# Recognizing a Mixed Aromatic and Basic Helical Surface on a Bacterial TIR Domain

The target is a TIR domain-containing protein from bacteria, a member of a fold family widely used in immune signaling and defense. The site poses a chemical problem of mixed character. Trp117, Trp120 and Tyr124 offer broad aromatic faces and Leu94 and Val86 offer aliphatic ones, but Arg83, Arg95, Lys99 and Lys116 bring positive charge, and Glu121 and nearby Asp74 bring negative charge. A binder must bury apolar side chains here without stranding a charge.

Target sequence: MALFSRRDLINKANSVVQKSFNTKTASKILNESYNAYSPFKSYDIFLSHSYQDAEVILGLKNTLEEKGYEVYVDWIEDRQMSRENVNAQTANQLRNRMKNCRSLFFATSDNSSDSKWMPWELGYYDGYRGKVAILPINNSSYQKDTFEGQEYLGLYNYVIDNYGVLYIKYLNGTSKSFREWVSE

The starting binder is a 66-residue, three-helix miniprotein. Its first helix carried most of the contacts: Ile12, Leu13 and Leu15 supplied apolar surface, while Asp16 and Glu19 paired with the target's Arg95. Phe31 on helix 2 and Phe49 and Phe52 on helix 3 completed the interface.

Starting binder sequence: MEPKDLSDAQLILYLDEFERLQGRAPTDEEFEEIVREFGEYAEKNPMSFEEFKRRAKEFMKEFGRR

Predicted structure:
């Protein structure tokens, strides 16, 4: 079983961008997917994240989709593009899209663990959805001298890849496939 | 503080708590006021998630009486 690799996700995103003949950035592809949301489509995963790296998120979305999951990415805006029109209406749209997903993954890495709101956000989503897991992304800073990022893996259920199949690893060390976990 | 400065969880929480307590969606003006008044308070006053939820509920009750 393995964590998702930042390098592999970026390589996947580059392949997706190359399929557009390099006419679209990863951020634009994600934004187009966000705008193509359909309330009539069934989504397996609401992909929430603290990253600003569009390549990593696009790579993750495509990796999960290649495994056969319908993925909604909460990519309202590139931070460089601004969240200019966030209001009650867009907040309601976000909430409705999240409710239309069977589960929520919160994608994070050790470097993003400095968000003081991440434990708070996970607690909120867990109380709201009940099918919430951290999706840890291993990157080059994974080998830091501290274990601060690793402590999140011990606090919440987390997503791993086992020979191409998604598994949820529980706090007690047991695991279930995503399909079993989401159906409970 | 403005709605664009909030995390997605904060946005949804504010919307959910308002609707649960008031029985209707907030107007855009109401939403901006909630974020400005309570969001700035919460940012400046570290608190646990349960404390935040409790105080947000109290704020929304008072806000609805305006």
């Amino acid at each position: 079983m393995a964590l998702f690799s930042r390098r592999d996700l970026i390589n996947k995103a580059n392949s997706v961008v190359q399929k557009s003949f390099n006419t679209k950035t990863a951020s634009k592809i994600l934004n187009e997917s966000y705008n193509a949301y359909s309330p009539f489509k069934s989504y397996d995963i609401f992909l929430s994240h603290s990253y600003q790296d569009a390549e990593v998120i696009l790579g993750l979305k495509n990796t999960l989709e290649e495994k056969g999951y319908e993925v909604y990415v909460d990519w309202i805006e590139d931070r460089q593009m601004s969240r200019e029109n966030v209001n009650a209406q867009t907040a309601n749209q976000l909430r409705n899209r999240m409710k239309n997903c069977r589960s929520l993954f919160f994608a994070t890495s050790d470097n993003s663990s400095d968000s003081k709101w991440m434990p708070w956000e996970l607690g909120y989503y867990d109380g709201y959805r009940g099918k919430v897991a951290i999706l840890p992304i291993n990157n080059s800073s994974y080998q830091k001298d501290t274990f601060e990022g690793q402590e999140y893996l011990g606090l919440y259920n987390y997503v791993i890849d086992n020979y191409g199949v998604l598994y949820i690893k529980y706090l007690n060390g047991t695991s279930k496939s995503f399909r079993e976990w989401v159906s409970e | 503080m403005e709605p664009k400065d909030l995390s997605d969880a904060q946005l949804i929480l504010y919307l959910d708590e308002f609707e649960r307590l008031q029985g209707r969606a907030p107007t855009d003006e109401e939403f901006e006021e909630i974020v400005r008044e309570f969001g700035e308070y919460a940012e400046k006053n570290p608190m646990s998630f349960e404390e935040f939820k409790r105080r947000a509920k109290e704020f929304m009750k008072e806000f609805g009486r305006r």

The structures and the binding outcomes alike were computed by a model; nothing was measured. In each trial, mutations were made in the best design so far, called the reference.

## 1. p.Pro3Ala/p.Ile12Leu/p.Leu13Arg

The model suggested that p.Pro3Ala/p.Ile12Leu/p.Leu13Arg left affinity for the target lower than before, so the reference stayed as it was. In the reference, loop residue Pro3 rested on the target's Val86. On helix 1, Ile12 sat among Leu94, Arg95, Met98 and Tyr124, and Leu13 lay against Trp120 and Tyr124. The model could not place the variant reliably, so its new contacts are unknown. One plausible cost is the charge that Arg13 brought to an aromatic surface, though the three mutations were not separated.

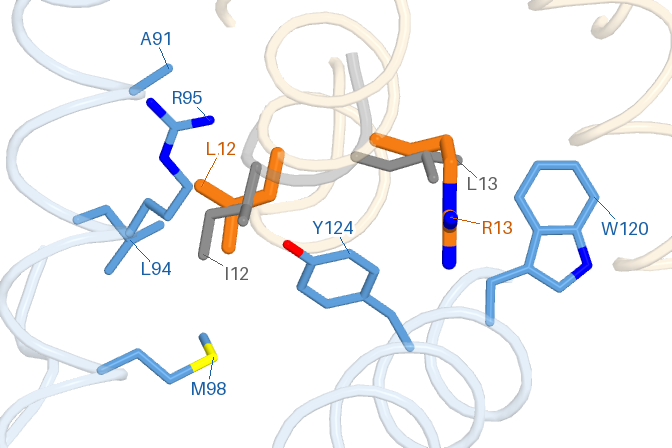
Close-up of p.Ile12Leu and p.Leu13Arg near the target's Leu94, Arg95, Trp120 and Tyr124, with old side chains gray, new ones orange and target residues blue. Throughout, dashed lines are the polar contacts of just the one model drawn; the discussion ignores those that don't recur across predictions.

## 2. p.Ala9Gln/p.Leu15Ile/p.Glu19Arg

The p.Ala9Gln/p.Leu15Ile/p.Glu19Arg variant was scored against the running best, and its predicted binding was judged far worse. The reference was kept. All three positions lie on helix 1. Ala9 had touched the target's Glu121, Tyr124 and Tyr125; Leu15 had covered Ala91, Asn92 and Arg95; and Glu19 had formed a salt bridge with Arg95. No trustworthy pose emerged for the variant. Arg19 probably replaced an attraction to Arg95 with a repulsion, but the other two changes may have contributed.

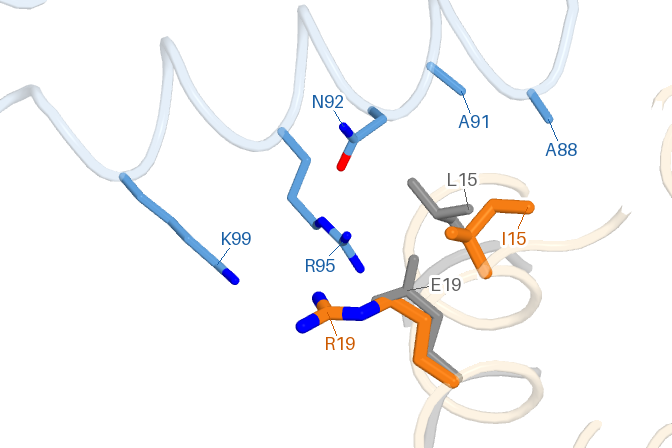
Close-up of p.Leu15Ile and p.Glu19Arg, with the variant laid onto the earlier design's pose, near the target's Ala91, Asn92, Arg95 and Lys99.

## 3. p.Asp8Phe/p.Leu15Ile/p.Phe31Leu

Carrying p.Asp8Phe/p.Leu15Ile/p.Phe31Leu, the binder formed a predicted interaction with the target far weaker than that of the running best, and the mutations were dropped. At the start of helix 1, Asp8 had paired with the target's Arg83 and touched Leu94, although it also sat close to the like-charged Asp74. Leu15 had its contacts with Ala91, Asn92 and Arg95, and Phe31 on helix 2 lay over Asn87, Ala88 and Ala91. The variant's pose was too uncertain to read. Leucine lacks the aromatic ring of Phe31, which may be part of the cost.

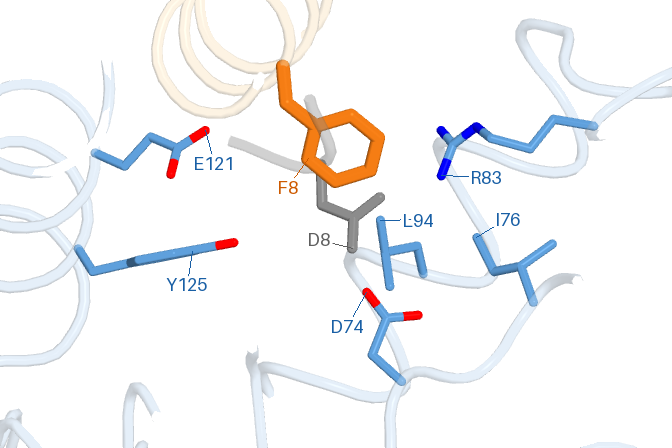
Close-up of p.Asp8Phe, with the variant laid onto the earlier design's pose, near the target's Asp74, Arg83 and Leu94.

## 4. p.Glu2Arg/p.Ala9Ile/p.Pro26Ile

The p.Glu2Arg/p.Ala9Ile/p.Pro26Ile mutations may render the binder, relative to the running best, more potent at binding the target, according to the prediction. All three were carried forward into a new reference. Residue 2, in the N-terminal loop, had no steady target contact before or after, and residue 26, in a later loop, only grazed the target's Ala88 in either form. Ile9 kept contact with Glu121 and Tyr125. Nearby, the binder's Asp8 gained contact with Asp74, Gln10 with Glu121, and Asp16 with Tyr124. The larger apolar side chain of Ile9 may have helped, but the trial does not isolate it.

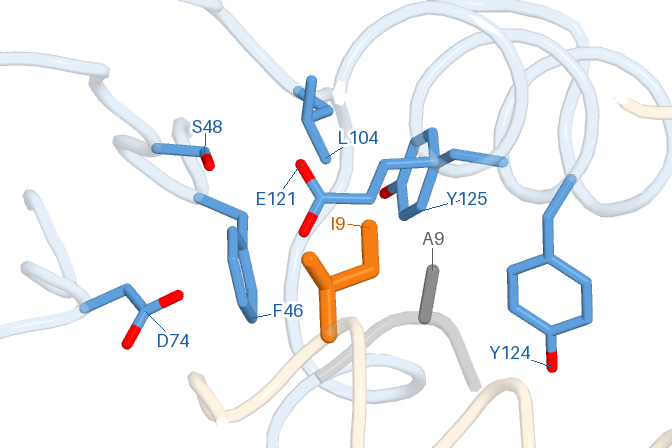
Close-up of p.Ala9Ile near the target's Asp74, Glu121, Tyr124 and Tyr125.

## 5. p.Asp28Phe/p.Ala42Leu/p.Phe49Arg

With p.Asp28Phe/p.Ala42Leu/p.Phe49Arg, the binder may well bind the target less avidly, by the model's estimate; the reference was unchanged. On helix 2, Asp28 had touched the target's Asn87 and its side chain had hydrogen-bonded to the backbone of Ala88, whereas Phe28 met Val86. Ala42 had met Trp117; Leu42 met Trp120 instead. On helix 3, Phe49 had covered Trp120, Gly123 and Tyr124, but Arg49 retained only Gly123. The whole pose shifted, and the binder's Ser7 lost its hydrogen bond to Glu121. The lost aromatic contacts of Phe49 offer a reasonable, though unisolated, explanation.

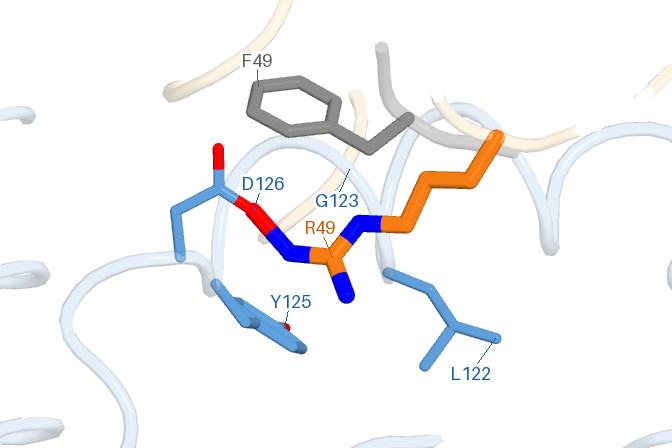
Close-up of p.Phe49Arg, with the old binder laid onto the new pose, near the target's Leu122, Gly123 and Tyr125.

## 6. p.Asp8Ile/p.Leu13Ile

The model suggested that p.Asp8Ile/p.Leu13Ile left affinity for the target higher than before, and both mutations entered the reference. Asp8 had paired with the target's Arg83 while sitting near Asp74; Ile8 gave up that salt bridge and lay on Thr90, Ala91 and Leu94. Leu13 had met Trp120 and Tyr124, while Ile13 only brushed Tyr124. As the pose shifted, the binder's Ile9 reached Trp120, and Leu11 and Ile12 reached Ala91, at the expense of hydrogen bonds from Leu6 and Ser7. The added apolar contact along helix 1 may have outweighed the lost polar ones.

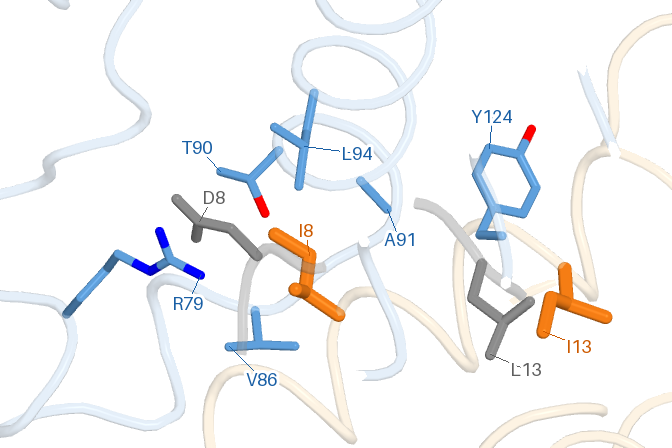
Close-up of p.Asp8Ile and p.Leu13Ile, with the old binder laid onto the new pose, near the target's Thr90, Ala91, Leu94 and Tyr124.

## 7. p.Pro3Leu/p.Ile9Ala

The p.Pro3Leu/p.Ile9Ala variant was scored against the running best, and its predicted binding was judged far worse. Neither mutation was kept. Pro3 no longer had a steady contact in the reference, but Ile9 lay against the target's Trp120, Glu121 and Tyr124. The variant had no dependable pose. Alanine is much smaller than isoleucine and probably covers less of this surface, although p.Pro3Leu was changed at the same time.

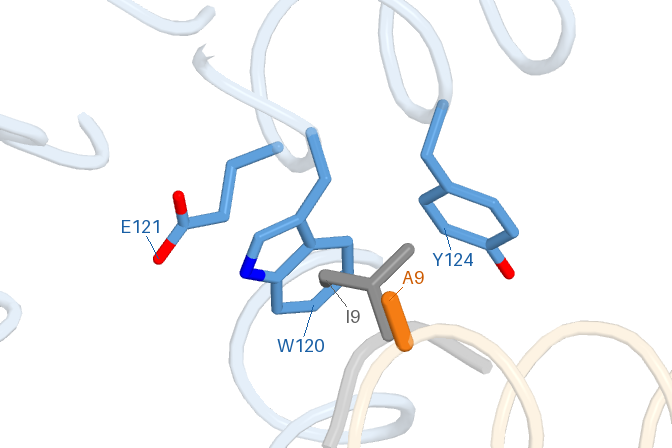
Close-up of p.Ile9Ala near the target's Trp120, Glu121 and Tyr124.

## 8. p.Ile8Ser/p.Gln10Glu

Carrying p.Ile8Ser/p.Gln10Glu, the binder formed an interaction with the target predicted to be far weaker than that of the running best, which therefore stood. Ile8 had rested on the target's Thr90, Ala91 and Leu94, and Gln10, also on helix 1, on Trp120. The model did not settle on a pose for the variant. Glu10 adds a negative charge in the neighborhood of Glu121, a possible source of repulsion, but the contribution of Ser8 cannot be separated from it.

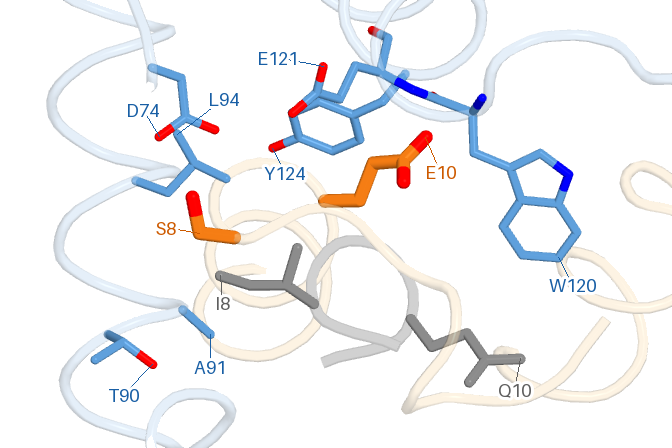
Close-up of p.Ile8Ser and p.Gln10Glu, with the variant laid onto the earlier design's pose, near the target's Thr90, Leu94, Trp120 and Glu121.

## 9. p.Leu11Tyr/p.Phe31His

The p.Leu11Tyr/p.Phe31His mutations may render the binder, relative to the running best, far less potent at binding the target, the model indicated. The reference was retained. Leu11 on helix 1 had nestled against the target's Val86, Asn87 and Ala91, and Phe31 on helix 2 against Asn87 and Ala88. The variant could not be positioned with confidence. Tyrosine is bulkier than leucine and may have been hard to accommodate, but the more polar His31 could equally have mattered.

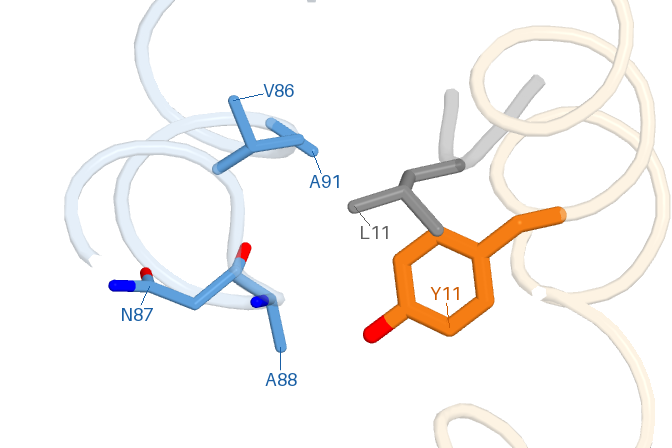
Close-up of p.Leu11Tyr, with the variant laid onto the earlier design's pose, near the target's Val86, Asn87 and Ala91.

## 10. p.Met1Trp/p.Phe31Leu

With p.Met1Trp/p.Phe31Leu, the binder may well bind the target far less avidly, on the model's evidence, and the reference did not change. Met1, at the N-terminus, had made no steady contact, while Trp1 lay on the target's Arg83. Leu31 kept the contacts of Phe31 with Asn87 and Ala88 and added Val86. The pose shifted; the binder's Asp28 gained a side-chain hydrogen bond to the backbone of Ala88, and Phe49 lost contact with Met118. These contacts, mostly gains, do not explain so large a drop.

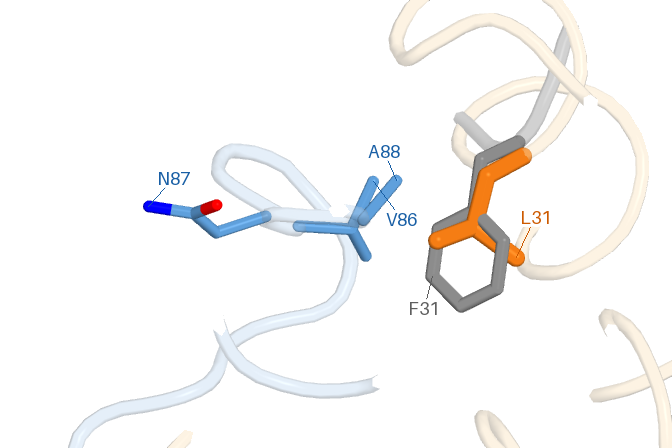
Close-up of p.Phe31Leu, with the old binder laid onto the new pose, near the target's Val86, Asn87 and Ala88.

## 11. p.Arg2Glu/p.Asp5Ile/p.Glu43Asp

The model suggested that p.Arg2Glu/p.Asp5Ile/p.Glu43Asp left affinity for the target far lower than before. The three mutations were set aside. Arg2 and Asp5 belong to the N-terminal loop and Glu43 to helix 2, and none had a steady target contact in the reference. With no reliable pose for the variant either, the contacts leave the result unexplained.

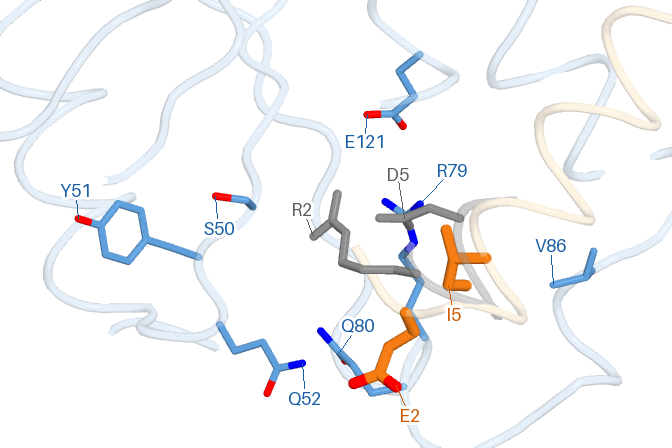
Close-up of p.Arg2Glu and p.Asp5Ile, with the variant laid onto the earlier design's pose, near the target's Tyr51, Arg79, Val86 and Glu121.

## 12. p.Leu6Val/p.Ile9Ser/p.Leu15Ile

The p.Leu6Val/p.Ile9Ser/p.Leu15Ile variant was scored against the running best, and its predicted binding was judged far worse; the reference remained in place. Leu6, in the loop before helix 1, had no steady contact. Ile9 had lain on the target's Trp120, Glu121 and Tyr124, and Leu15 on Ala91, Asn92 and Arg95. The variant's pose was unreliable. Ser9 is small and polar, and so probably a poorer partner for the aromatic residues, but the joint change assigns no blame.

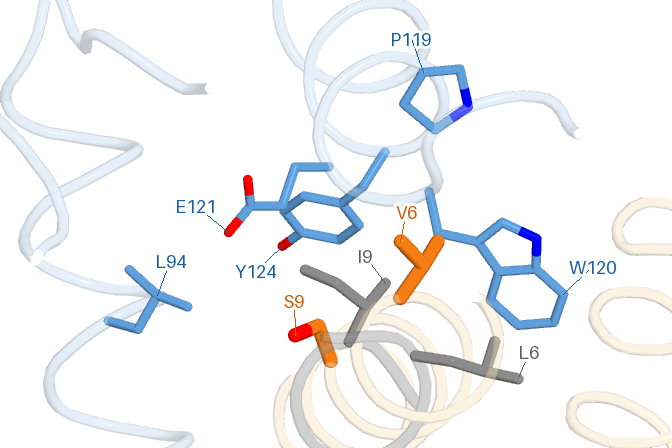
Close-up of p.Leu6Val and p.Ile9Ser, with the variant laid onto the earlier design's pose, near the target's Leu94, Trp120, Glu121 and Tyr124.

## 13. p.Ile8Asn/p.Ile12Asp

Carrying p.Ile8Asn/p.Ile12Asp, the binder formed a predicted interaction with the target far weaker than that of the running best. The reference was left intact. Ile8 had touched the target's Thr90, Ala91 and Leu94, and Ile12, one helical turn on, had met Ala91, Leu94, Arg95 and Tyr124. No pose could be trusted for the variant. Asp12 would place a charge among largely apolar contacts, a likely penalty even with Arg95 nearby, though Asn8 may share in it.

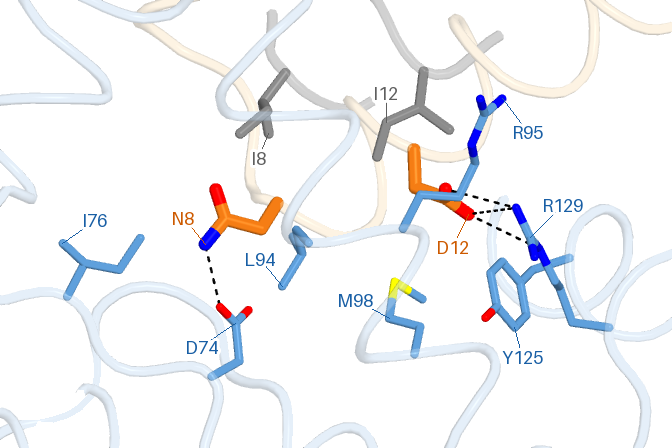
Close-up of p.Ile8Asn and p.Ile12Asp near the target's Asp74, Leu94, Arg95 and Met98.

## 14. p.Arg2Met/p.Lys4Leu

The p.Arg2Met/p.Lys4Leu mutations may render the binder, relative to the running best, far less potent at binding the target, as modelled, and were not adopted. Neither loop residue had held a steady contact. Met2 now lay on the target's Trp117 and Leu4 on Arg83 and Val86, while the binder's Pro3 reached Tyr51 and Trp117 and Leu6 reached Phe106. The pose shifted, however: Ile8 lost Thr90 and Leu94, and Ile9 lost Glu121. The new loop contacts perhaps came at the expense of helix 1.

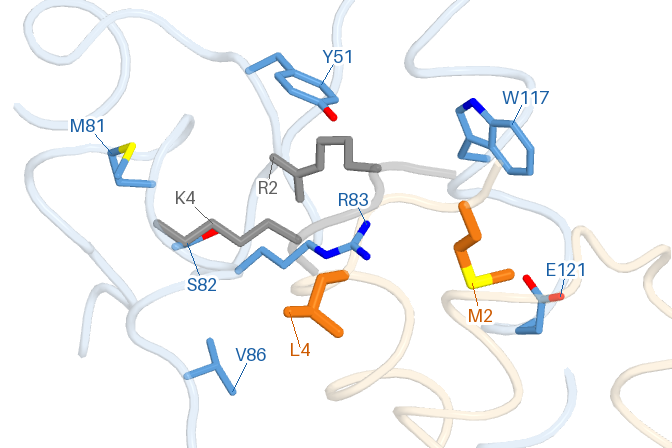
Close-up of p.Arg2Met and p.Lys4Leu near the target's Tyr51, Arg83, Val86 and Trp117.

## 15. p.Ile8Asp/p.Leu11Ala

With p.Ile8Asp/p.Leu11Ala, the binder may well bind the target more avidly, the model predicted, and the pair defined a new reference. The first mutation restored the aspartate of the starting design. Ile8 had met the target's Thr90, Ala91 and Leu94; Asp8 kept only Leu94. Leu11 had covered Val86, Asn87 and Ala91, while Ala11 just grazed Val86 and Ala91. The binder's Asp16 also lost a salt bridge with Lys99. The listed contacts diminished, so they do not account for the gain.

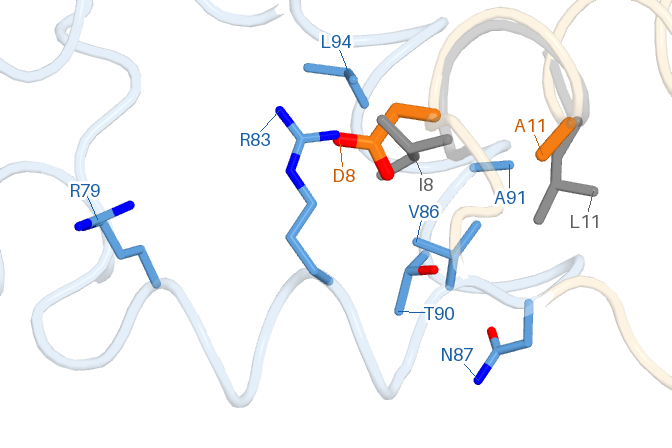
Close-up of p.Ile8Asp and p.Leu11Ala near the target's Val86, Asn87, Ala91 and Leu94.

## 16. p.Ile9Ala/p.Leu15Ile

The model suggested that p.Ile9Ala/p.Leu15Ile left affinity for the target far lower than before, and the reference was preserved. Ile9 had lain on the target's Trp120, Glu121 and Tyr124; Ala9 merely grazed Asp74. Leu15 had met Ala91, Asn92 and Arg95; Ile15 kept Ala91 alone. In the shifted pose, the backbone of the binder's Leu6 hydrogen-bonded to Arg83, but Asp8 came close to the like-charged Asp74. The apolar surface lost at positions 9 and 15 is a probable cause, in shares that cannot be divided.

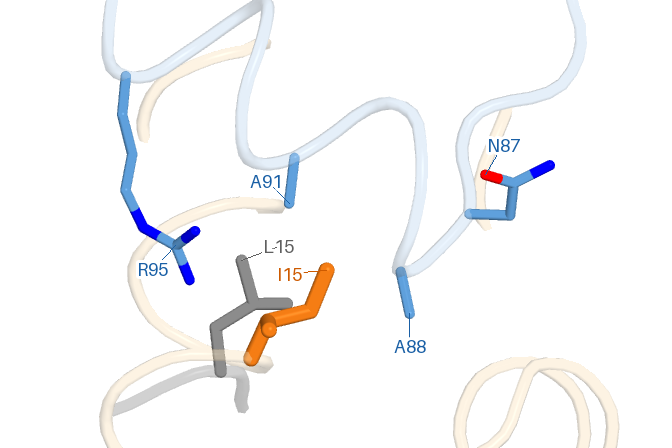
Close-up of p.Leu15Ile, with the old binder laid onto the new pose, near the target's Asn87, Ala88, Ala91 and Arg95.

## 17. p.Asp5Phe/p.Phe31Val

The p.Asp5Phe/p.Phe31Val variant was scored against the running best, and its predicted binding was judged far worse. Both mutations were discarded. In this reference, loop residue Asp5 formed a salt bridge with the target's Lys116 and a hydrogen bond to Trp117, while Phe31 lay on Asn87 and Ala88. The variant yielded no convincing pose. Uncharged Phe5 cannot form the salt bridge, which may explain part of the loss; the smaller Val31 may explain some as well.

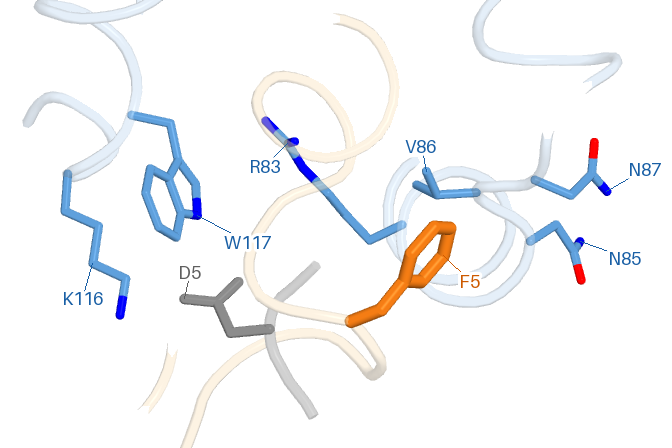
Close-up of p.Asp5Phe, with the variant laid onto the earlier design's pose, near the target's Val86, Lys116 and Trp117.

## 18. p.Ala11Ser/p.Glu32Leu

Carrying p.Ala11Ser/p.Glu32Leu, the binder formed an interaction with the target predicted to be far weaker than that of the running best, so the reference held. Ala11 on helix 1 had only grazed the target's Val86 and Ala91, and Glu32 on helix 2 had no steady contact. The variant's pose was not reliable, and such slight contacts do not explain a loss of this size.

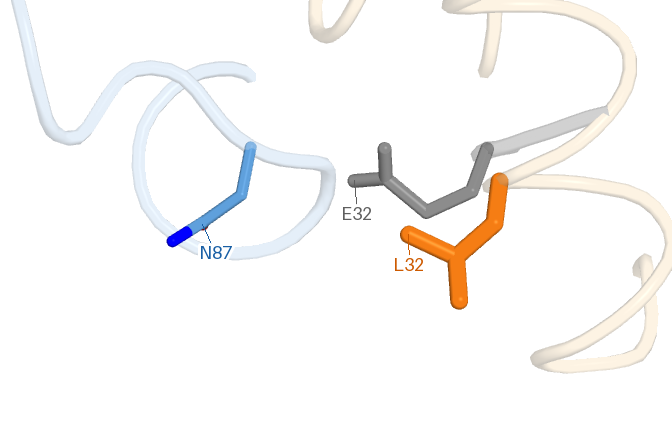
Close-up of p.Glu32Leu, with the variant laid onto the earlier design's pose, near the target's Asn87.

## The best design and what the site asks for

The best design overall was the p.Ile8Asp/p.Leu11Ala variant of trial 15. It differs from the starting binder by p.Glu2Arg, p.Ala9Ile, p.Leu11Ala, p.Leu13Ile and p.Pro26Ile, and its predicted binding was far better than the starting design's.

Final binder sequence: MRPKDLSDIQAIIYLDEFERLQGRAITDEEFEEIVREFGEYAEKNPMSFEEFKRRAKEFMKEFGRR

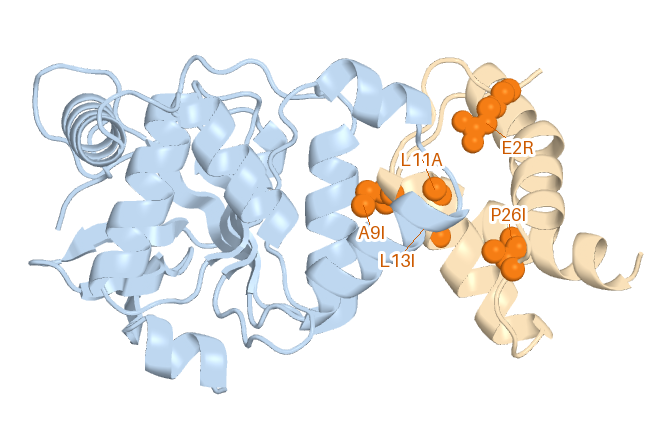
The whole final complex, with the target in pale blue, the binder in pale orange and the side chains that differ from the starting design as orange spheres.

The predictions favor a binder whose first helix presents apolar side chains flanked by acids. Position 9 appears to want a sizeable aliphatic residue against the target's Trp120, Glu121 and Tyr124: isoleucine arrived with a gain, and every set that replaced it with alanine or serine fell far behind. Ile12, which meets Ala91, Leu94, Arg95 and Tyr124, and Leu15, which meets Ala91, Asn92 and Arg95, also seem best left alone. Even the conservative p.Leu15Ile appeared only in losing sets, though never by itself.

Aromatic rings suit the other two helices. Phe31 lies on Asn87 and Ala88, and sets carrying leucine, histidine or valine there all lost; Phe49 covers Trp120, Gly123 and Tyr124, and the set with arginine there lost too. Phe52, never varied, adds contact with Trp120.

Acids serve where the target is basic. Glu19 and Asp16 pair with Arg95, and Asp5 pairs with Lys116 and hydrogen-bonds to Trp117. In the final model, the side chain of Arg2 also hydrogen-bonds to the backbone of Val86, and both sets that replaced this arginine lost.

Some positions resist a simple rule. At position 8, aspartate and isoleucine each came with a gain in different backgrounds, while sets with phenylalanine, serine or asparagine lost. At position 11, alanine accompanied a gain, whereas tyrosine and serine accompanied losses.

The predictions advise against placing positive charge at positions 13, 19 or 49, putting an acid at position 12, or trimming position 9. They also caution against judging a mutation by its contact list alone, since one set gained contacts and lost ground while another did the reverse. Because the mutations were always made in groups, each of these lessons remains an inference about a position, not an isolated effect.